# Design review: an antibody Fv against mRNA interferase

The starting design was an antibody Fv that sat across a helix of mRNA interferase and the nearby strands and loops, with its heavy chain supplying most of the contact.

Target sequence: MKKGDVYEVFLDPTLGSEQSGRRPAVIISGDLANTNLNTVIVVPFTTKLKKYHNNLILNPNKKNGLSKKSEAMPIHIRSLAKERLKVKIGTLTVSEMNKIIDGLEKIIKY

Starting design: VH: QVQLVQSGAEVKKPGASVKVSCKASGYTGDHVVFHWVRQAPGQGLEWMGRILWVISLIKYAPRLQDRVTMTRDTSTSTVYMELSSLRSEDTAVYYCARRNIIHPEKGDVWGQGTTVTVSS VL: DVVMTQSPLSLPVTLGQPASISCKSSQSFDSEEDLRYFNWFQQRPGQSPRRLIYKVSNRLSGVPDRFSGSGSGTDFTLKISRVEAEDVGVYYCMQALENPPTFGQGTRLEIK

Computed backbone of the complex, before any changes:
């Protein structure tokens, strides 16, 4: 499990306003933590596009492994147990990862 | 109900460092950001920086970035702000504030403030 | 840094009367997304600050509806329709459009 990997993940059970269900998510935690901890930190995708202007929207392709046009949802950033990451389906580019981090930074502005 | 309890007042000499703690009572969840804001006596507010709880994504005010360090300890639900090479103009009340990024309408939770006095 | 300029800096008001505070930004908020980064804060005497309004006009939970915010571009306004004794304090506008976030100088509201 490496930073930028896209996995099919199982998000149930959830708490509060957490995004739920089985869906793709990208690992955004660094590889030192990914190797040494029982958890990873992910940003999930949704196919119910909100089209927030800072969110990355991707068409499916062989590299990313998505099955439908999807929006990365940094607002739903979450720590997951590694056992919830089922199948690696692809990888994002560095540019795509930077867009997700930039979107996250805009959400957490004061 | 989350409360933020900050460490007690500090008196420091110029050139020293100070480390202020901010402990969150209750559950800190993955979707919170901690900000540090200071207020010199009789002055307005100055933002110092913030840390995203879940992944330690940090940003500092450029004016302070060479002297400020922010960290967090997940085991104690505590964030820290350390300011080095203290000067008399660093005399201020230092506040931590917590914001939930999913529910911005619920506002911020603020600590009680920590007075830091820098005098020779 | 983006400069936020408030007026007036001192605002004595009679109980029950309206109050209005102006904030001008040295940088324009040109899009709907930019407006997300404009806020108002209140600091009552002896207390920590609190966020009052986010995204120009959205009241935080627990903020009375006598508070309203408006504006765009470089000009923003906080209004209190009927001032109450609990409204005494200092009010700050704040931008987070550019790093670092910056506050206005503050407007001290007092009952005369």
């Amino acid at each position: 499990m490496k930073k930028g990997d896209v996995y099919e993940v199982f998000l149930d059970p959830t708490l509060g306003s957490e995004q739920s269900g089985r869906r793709p998510a990208v690992i955004i935690s660094g590889d030192l933590a990914n190797t040494n901890l029982n958890t990873v930190i992910v940003v999930p995708f949704t196919t119910k596009l909100k089209k927030y202007h800072n969110n990355l929207i991707l068409n499916p392709n062989k590299k990313n492994g998505l099955s439908k046009k999807s929006e990365a949802m940094p607002i739903h950033i979450r720590s997951l147990a590694k056992e919830r990451l089922k199948v690696k389906i692809g990888t994002l580019t560095v540019s795509e990862m930077n867009k997700i981090i930039d979107g996250l930074e805009k959400i957490i502005k004061y | 109900q989350v409360q933020l309890v900050q460490s007690g007042a500090e008196v420091k000499k110029p050139g020293a460092s100070v480390k202020v703690s901010c402990k969150a009572s209750g559950y800190t969840g993955d979707h919170v950001v901690f900000h540090w804001v200071r207020q010199a006596p009789g002055q307005g507010l100055e933002w110092m920086g913030r840390i995203l709880w879940v992944i330690s994504l940090i940003k500092y005010a450029p004016r302070l970035q060479d002297r400020v360090t922010m960290t967090r300890d997940t085991s104690t639900s505590t964030v820290y702000m350390e300011l080095s090479s203290l000067r008399s103009e660093d005399t201020a009340v230092y506040y931590c504030a917590r914001r939930n990024i999913i529910h911005p309408e619920k506002g911020d939770v603020w600590g009680q403030g920590t007075t830091v006095t820098v005098s020779s | 840094d983006v400069v936020m300029t408030q007026s007036p800096l001192s605002l004595p008001v009679t109980l029950g009367q309206p109050a209005s505070i102006s904030c001008k930004s040295s940088q324009s908020f040109d899009s709907e997304e930019d407006l997300r980064y404009f806020n108002w804060f209140q600091q009552r005497p002896g207390q920590s600050p609190r966020r009052l309004i986010y995204k120009v006009s959205n009241r935080l939970s627990g903020v009375p509806d006598r508070f309203s915010g408006s504006g765009s571009g470089t000009d923003f306004t906080l209004k209190i329709s009927r001032v109450e004794a609990e409204d005494v304090g200092v009010y700050y506008c704040m931008q987070a459009l550019e790093n670092p976030p910056t506050f206005g100088q503050g407007t001290r509201l007092e009952i005369k």

All structures and binding effects described here were predicted by computation, and none was measured at the bench. Residues are numbered sequentially along each chain, not by an antibody scheme.

Heavy-chain L52 and L57 lay against the target helix at L104 and I108, while heavy-chain V54 and I55 covered target I41. Heavy-chain D30 and H31 hydrogen-bonded to the target backbone at S79 and I77. Target Y110 sat between the two variable domains, and the light chain held neighbouring target K109.

## 1. Heavy-chain F34→Y and H103→R

Incorporating heavy-chain F34→Y and H103→R was predicted to leave affinity about the same. Neither aromatic residue at position 34 made steady contact with the target. H103 had hydrogen-bonded to target S17, which arginine only grazed, suggesting that this bond contributed little. The starting design remained the template, the best design so far and the basis for the next variant.

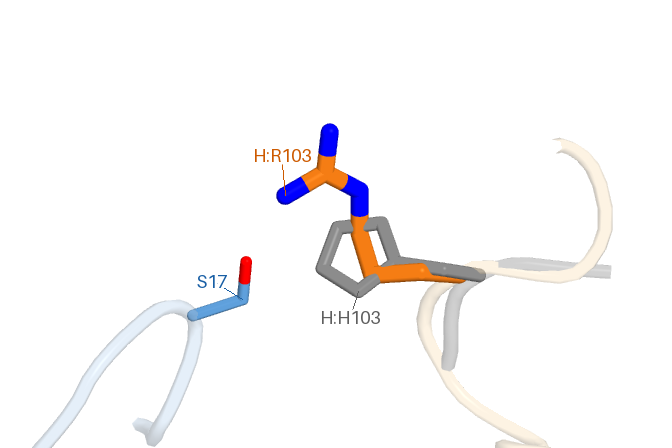
Heavy-chain H103→R beside target S17, with the old side chain in gray, the new one in orange and the target in blue. Only one of the repeated predictions is pictured each time, with dashes for its possible hydrogen bonds; the text follows the consensus of the predictions, so the two can differ.

## 2. Heavy-chain V54→I and L57→E

Checked in silico, heavy-chain V54→I with L57→E looked like a severe downgrade in predicted binding. V54 had rested against target I41 and I77, and L57 against target L104, E105 and I108. The variant could not be placed reliably, so its contacts were unknown. Glutamate may have been repelled by E105, and isoleucine may have crowded the valine's site. Neither mutation was kept.

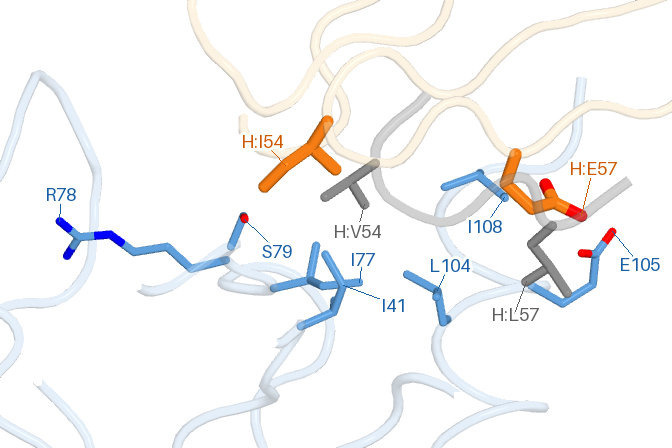
Heavy-chain V54→I and L57→E with target I41, I77, L104, E105 and I108.

## 3. Heavy-chain R50→W and I55→P

It seemed that heavy-chain R50→W and I55→P left predicted affinity lower. Tryptophan preserved the contact with target I108, and proline reached target I77 as well as I41, but the whole binder shifted.

Heavy-chain D30 and H31 lost their hydrogen bonds to the backbone of target S79 and I77, and heavy-chain W47 left target Y110. New bonds from heavy-chain H31 and R99 to the backbone of target I75 and Y110 apparently did not compensate. The template was unchanged.

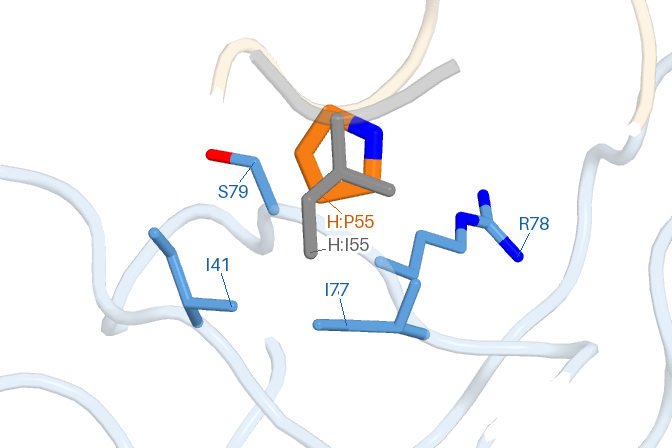
Heavy-chain I55→P near target I41, I77, R78 and S79, with the old binder laid onto the new pose.

## 4. Heavy-chain L57→K and light-chain L97→D

Once heavy-chain L57→K and light-chain L97→D were introduced, the modelled interaction weakened. Lysine formed a salt bridge with target E105 but gave up leucine's contacts with target L104 and I108. Light-chain position 97 kept its backbone hydrogen bond to target K109, and heavy-chain H31 gained contact with target E18. The salt bridge was probably a poor exchange for nonpolar cover over the helix, though the aspartate may have had its own cost. Both mutations were dropped.

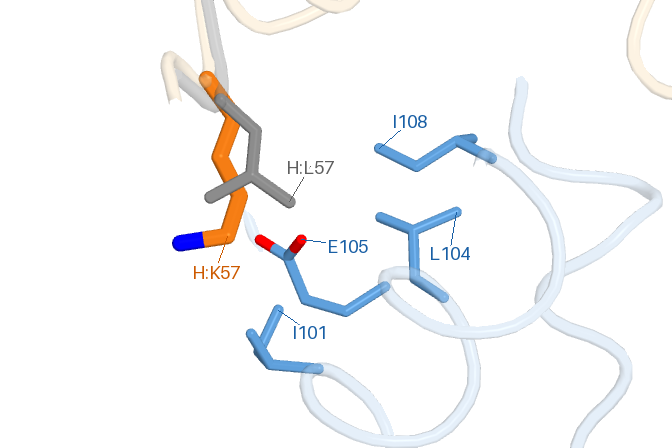
Heavy-chain L57→K with target I101, L104, E105 and I108.

## 5. Heavy-chain H31→V and I102→T

After heavy-chain H31→V and I102→T, the computed affinity was about the same. Valine still touched target I77 but lost histidine's hydrogen bond there and its contact with target H76. Threonine only brushed target S17 and I75, where isoleucine had sat firmly against I75. The bond from heavy-chain D30 to target S79 also disappeared. The contacts did not explain why these losses were tolerated, and the template stayed as it was.

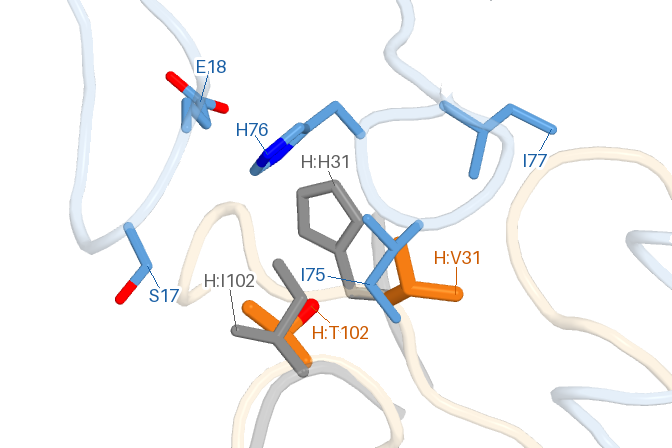
Heavy-chain H31→V and I102→T with target S17, E18, I75, H76 and I77.

## 6. Heavy-chain I102→L and light-chain E33→Y

Incorporating heavy-chain I102→L and light-chain E33→Y was predicted to boost affinity. Each position kept its partner, leucine against target I75 and tyrosine against target H53, while heavy-chain H103 lost its hydrogen bond to target S17. An aromatic ring may offer histidine a broader surface than glutamate does, and leucine's branching may fit I75 better, but the two effects were not separated. This variant became the template.

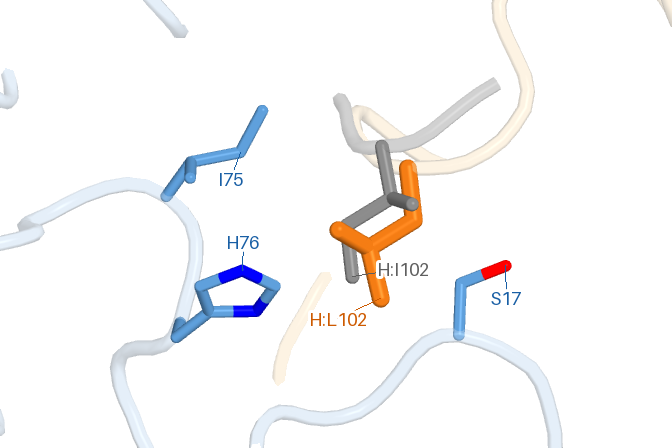
Heavy-chain I102→L with target S17, I75 and H76.

## 7. Heavy-chain L52→I and H103→Q

Checked in silico, heavy-chain L52→I with H103→Q looked like a downgrade in expected binding. Isoleucine still met target L104 and I108, and glutamine lost what had become a faint contact with target S17. Elsewhere, heavy-chain L57 came away from target L104, and light-chain A96 lost a backbone hydrogen bond to target K109. Moving the branch point at position 52 closer to the backbone may have disturbed the fit along the helix. Neither mutation was carried forward.

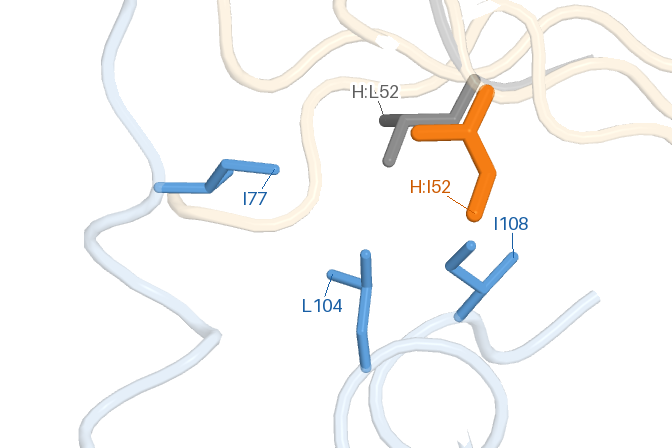
Heavy-chain L52→I with target I77, L104 and I108.

## 8. Heavy-chain D30→Y and R99→K

Heavy-chain D30→Y and R99→K appeared to leave modelled affinity lower. D30 had lain against target R78 and S79 and bonded to the S79 backbone, whereas tyrosine merely skimmed target E18 and R78. Lysine bonded to the backbone of target K109, replacing the bond to Y110 that arginine made in the template. Heavy-chain V54 and I55 also lost contact with target I41 and I28, respectively. A small acidic residue plausibly suited the site beside positively charged R78 better than a bulky ring did. The template was retained.

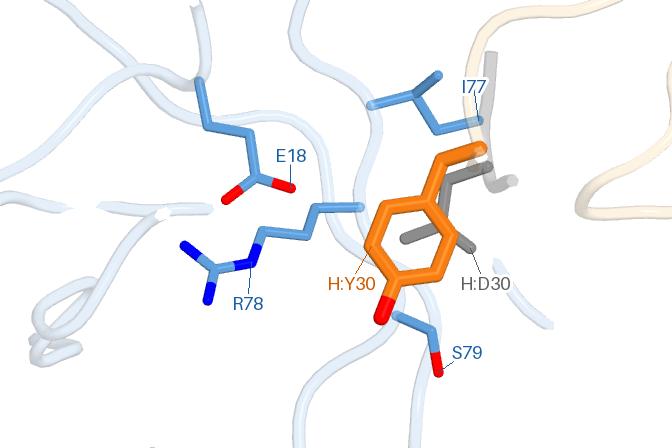
Heavy-chain D30→Y with target E18, I77, R78 and S79.

## 9. Heavy-chain V54→L and light-chain L97→Y

Once heavy-chain V54→L and light-chain L97→Y were in place, the predicted interaction weakened. Leucine added target R78 to valine's contacts with I41 and I77, and tyrosine kept the backbone bond to target K109. However, heavy-chain D30 no longer lay closely against target S79, and light-chain A96 lost its bond to K109. Either larger side chain may have displaced its neighbours, and both were discarded.

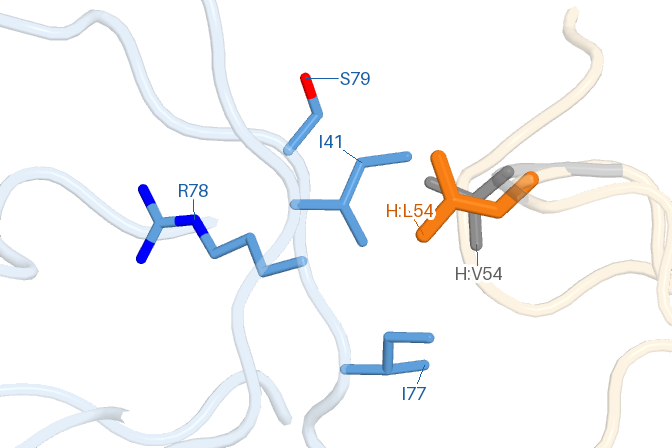
Heavy-chain V54→L with target I41, I77, R78 and S79.

## 10. Heavy-chain V54→Y and I55→P

After heavy-chain V54→Y and I55→P, the expected affinity was far lower. The original pair had covered a nonpolar patch formed by target I28, I41 and I77, and no dependable binding arrangement emerged for the variant. Tyrosine may have been too large for the site, and proline may have distorted the loop by restricting its backbone. The template did not change.

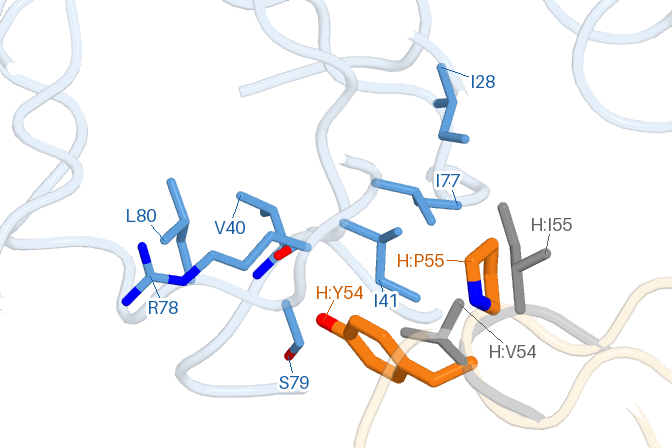
Heavy-chain V54→Y and I55→P, laid onto the earlier design's pose, near target I28, I41, I77, R78 and S79.

## 11. Heavy-chain V32→L and light-chain N39→L

Incorporating heavy-chain V32→L and light-chain N39→L raised the computed affinity. Position 32 had no steady target contact before or after, and position 39 stayed at the fringe of target Y110. The visible change was at heavy-chain R99, which gained hydrogen bonds to the backbone of target I107, I108 and K109. One or both leucines may have acted indirectly, settling the arginine against the carbonyls exposed at the end of the helix. Both entered the template.

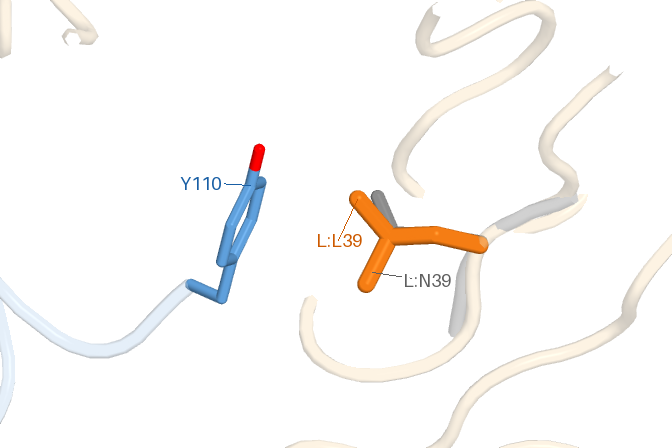
Light-chain N39→L beside target Y110.

## 12. Heavy-chain F34→Y and light-chain P101→D

Checked in silico, heavy-chain F34→Y with light-chain P101→D looked like an upgrade in predicted binding. Position 34 again made no steady target contact. Aspartate lightly touched target Y110, which proline no longer reached in the template, and heavy-chain R50 gained contact with target K109.

Added negative charge near K109 might have helped, but these small changes did not fully explain the result. F34→Y had a different partner and background in variant 1, so neither mutation could be credited alone. Both were carried forward.

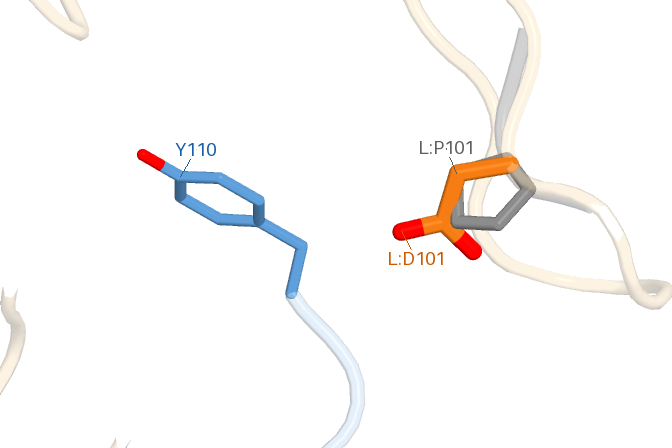
Light-chain P101→D beside target Y110.

## 13. Heavy-chain D30→T and L102→M

It seemed that heavy-chain D30→T and L102→M left computed affinity lower. Threonine lost aspartate's contact with target R78 and its bond to the S79 backbone, making only glancing contact with I77 and S79. Methionine kept target I75 and added S17, and heavy-chain H31 gained a bond to the I75 backbone. As in variant 8, losing the aspartate was a plausible but unisolated cause. The template stood.

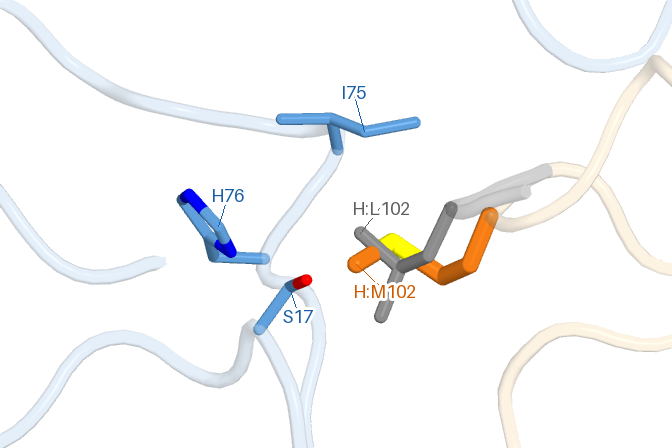
Heavy-chain L102→M with target S17, I75 and H76.

## 14. Heavy-chain R99→F and L102→W

Once heavy-chain R99→F and L102→W were introduced, the modelled interaction weakened greatly. Phenylalanine lay against target K109 and Y110 but could not replace arginine's hydrogen bonds to the backbone of I107, I108 and K109. Light-chain A96 also lost contact with target Y110. Tryptophan kept target I75, bonded to its backbone and reached S17 and E18. Losing the arginine's bonds probably outweighed those additions, although tryptophan's bulk may also have hurt. Neither mutation was kept.

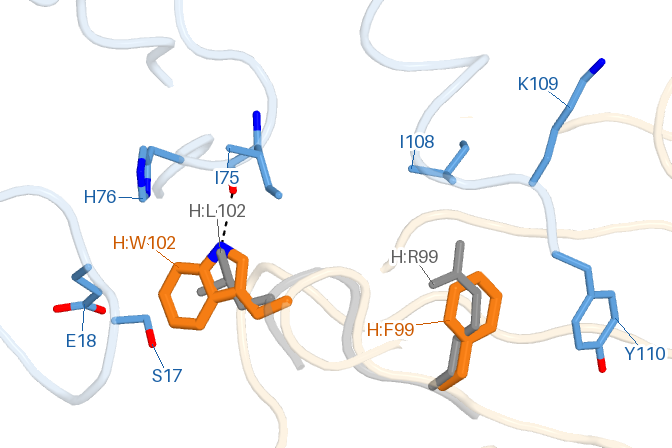
Heavy-chain R99→F and L102→W with target S17, E18, I75, I108, K109 and Y110.

## The final design

Variant 12 was the best overall, with a confidently modelled interface and far better predicted binding than the start. It carried heavy-chain V32→L, F34→Y and I102→L, and light-chain E33→Y, N39→L and P101→D.

Final sequence: VH: QVQLVQSGAEVKKPGASVKVSCKASGYTGDHLVYHWVRQAPGQGLEWMGRILWVISLIKYAPRLQDRVTMTRDTSTSTVYMELSSLRSEDTAVYYCARRNILHPEKGDVWGQGTTVTVSS VL: DVVMTQSPLSLPVTLGQPASISCKSSQSFDSEYDLRYFLWFQQRPGQSPRRLIYKVSNRLSGVPDRFSGSGSGTDFTLKISRVEAEDVGVYYCMQALENPDTFGQGTRLEIK

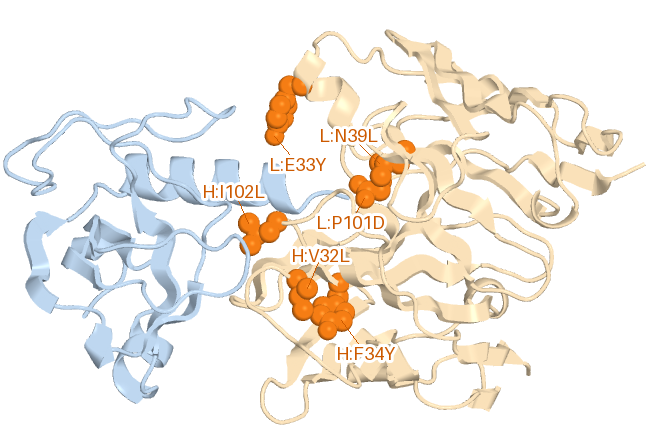
The whole final complex, with the target in pale blue, the binder in pale orange and the side chains that differ from the start as orange spheres.

## What this target wants from a binder

The predictions favored closely fitted aliphatic side chains over the target's nonpolar surfaces. Heavy-chain L52 and L57 covered target L104 and I108, heavy-chain V54 and I55 covered target I28, I41 and I77, and heavy-chain L102 met target I75.

At exposed target backbone, they favored charged hydrogen-bonding partners: heavy-chain D30 at target S79, beside R78, and heavy-chain R99 at target I107 through K109. The best design also set aromatic light-chain Y33 against target H53. It enclosed target Y110 with residues including heavy-chain H35 and light-chain L39, F41, M94 and A96, with a hydrogen bond from heavy-chain D108.

On the heavy chain, the predictions disfavored variants with a charge at 57, anything larger than valine at 54, proline at 55, isoleucine at 52, or a replacement for D30 or R99. Because mutations came in pairs, these preferences remain inferences. Overall, the predictions favored preserving these anchors and adjusting the residues around them over adding contacts at their expense.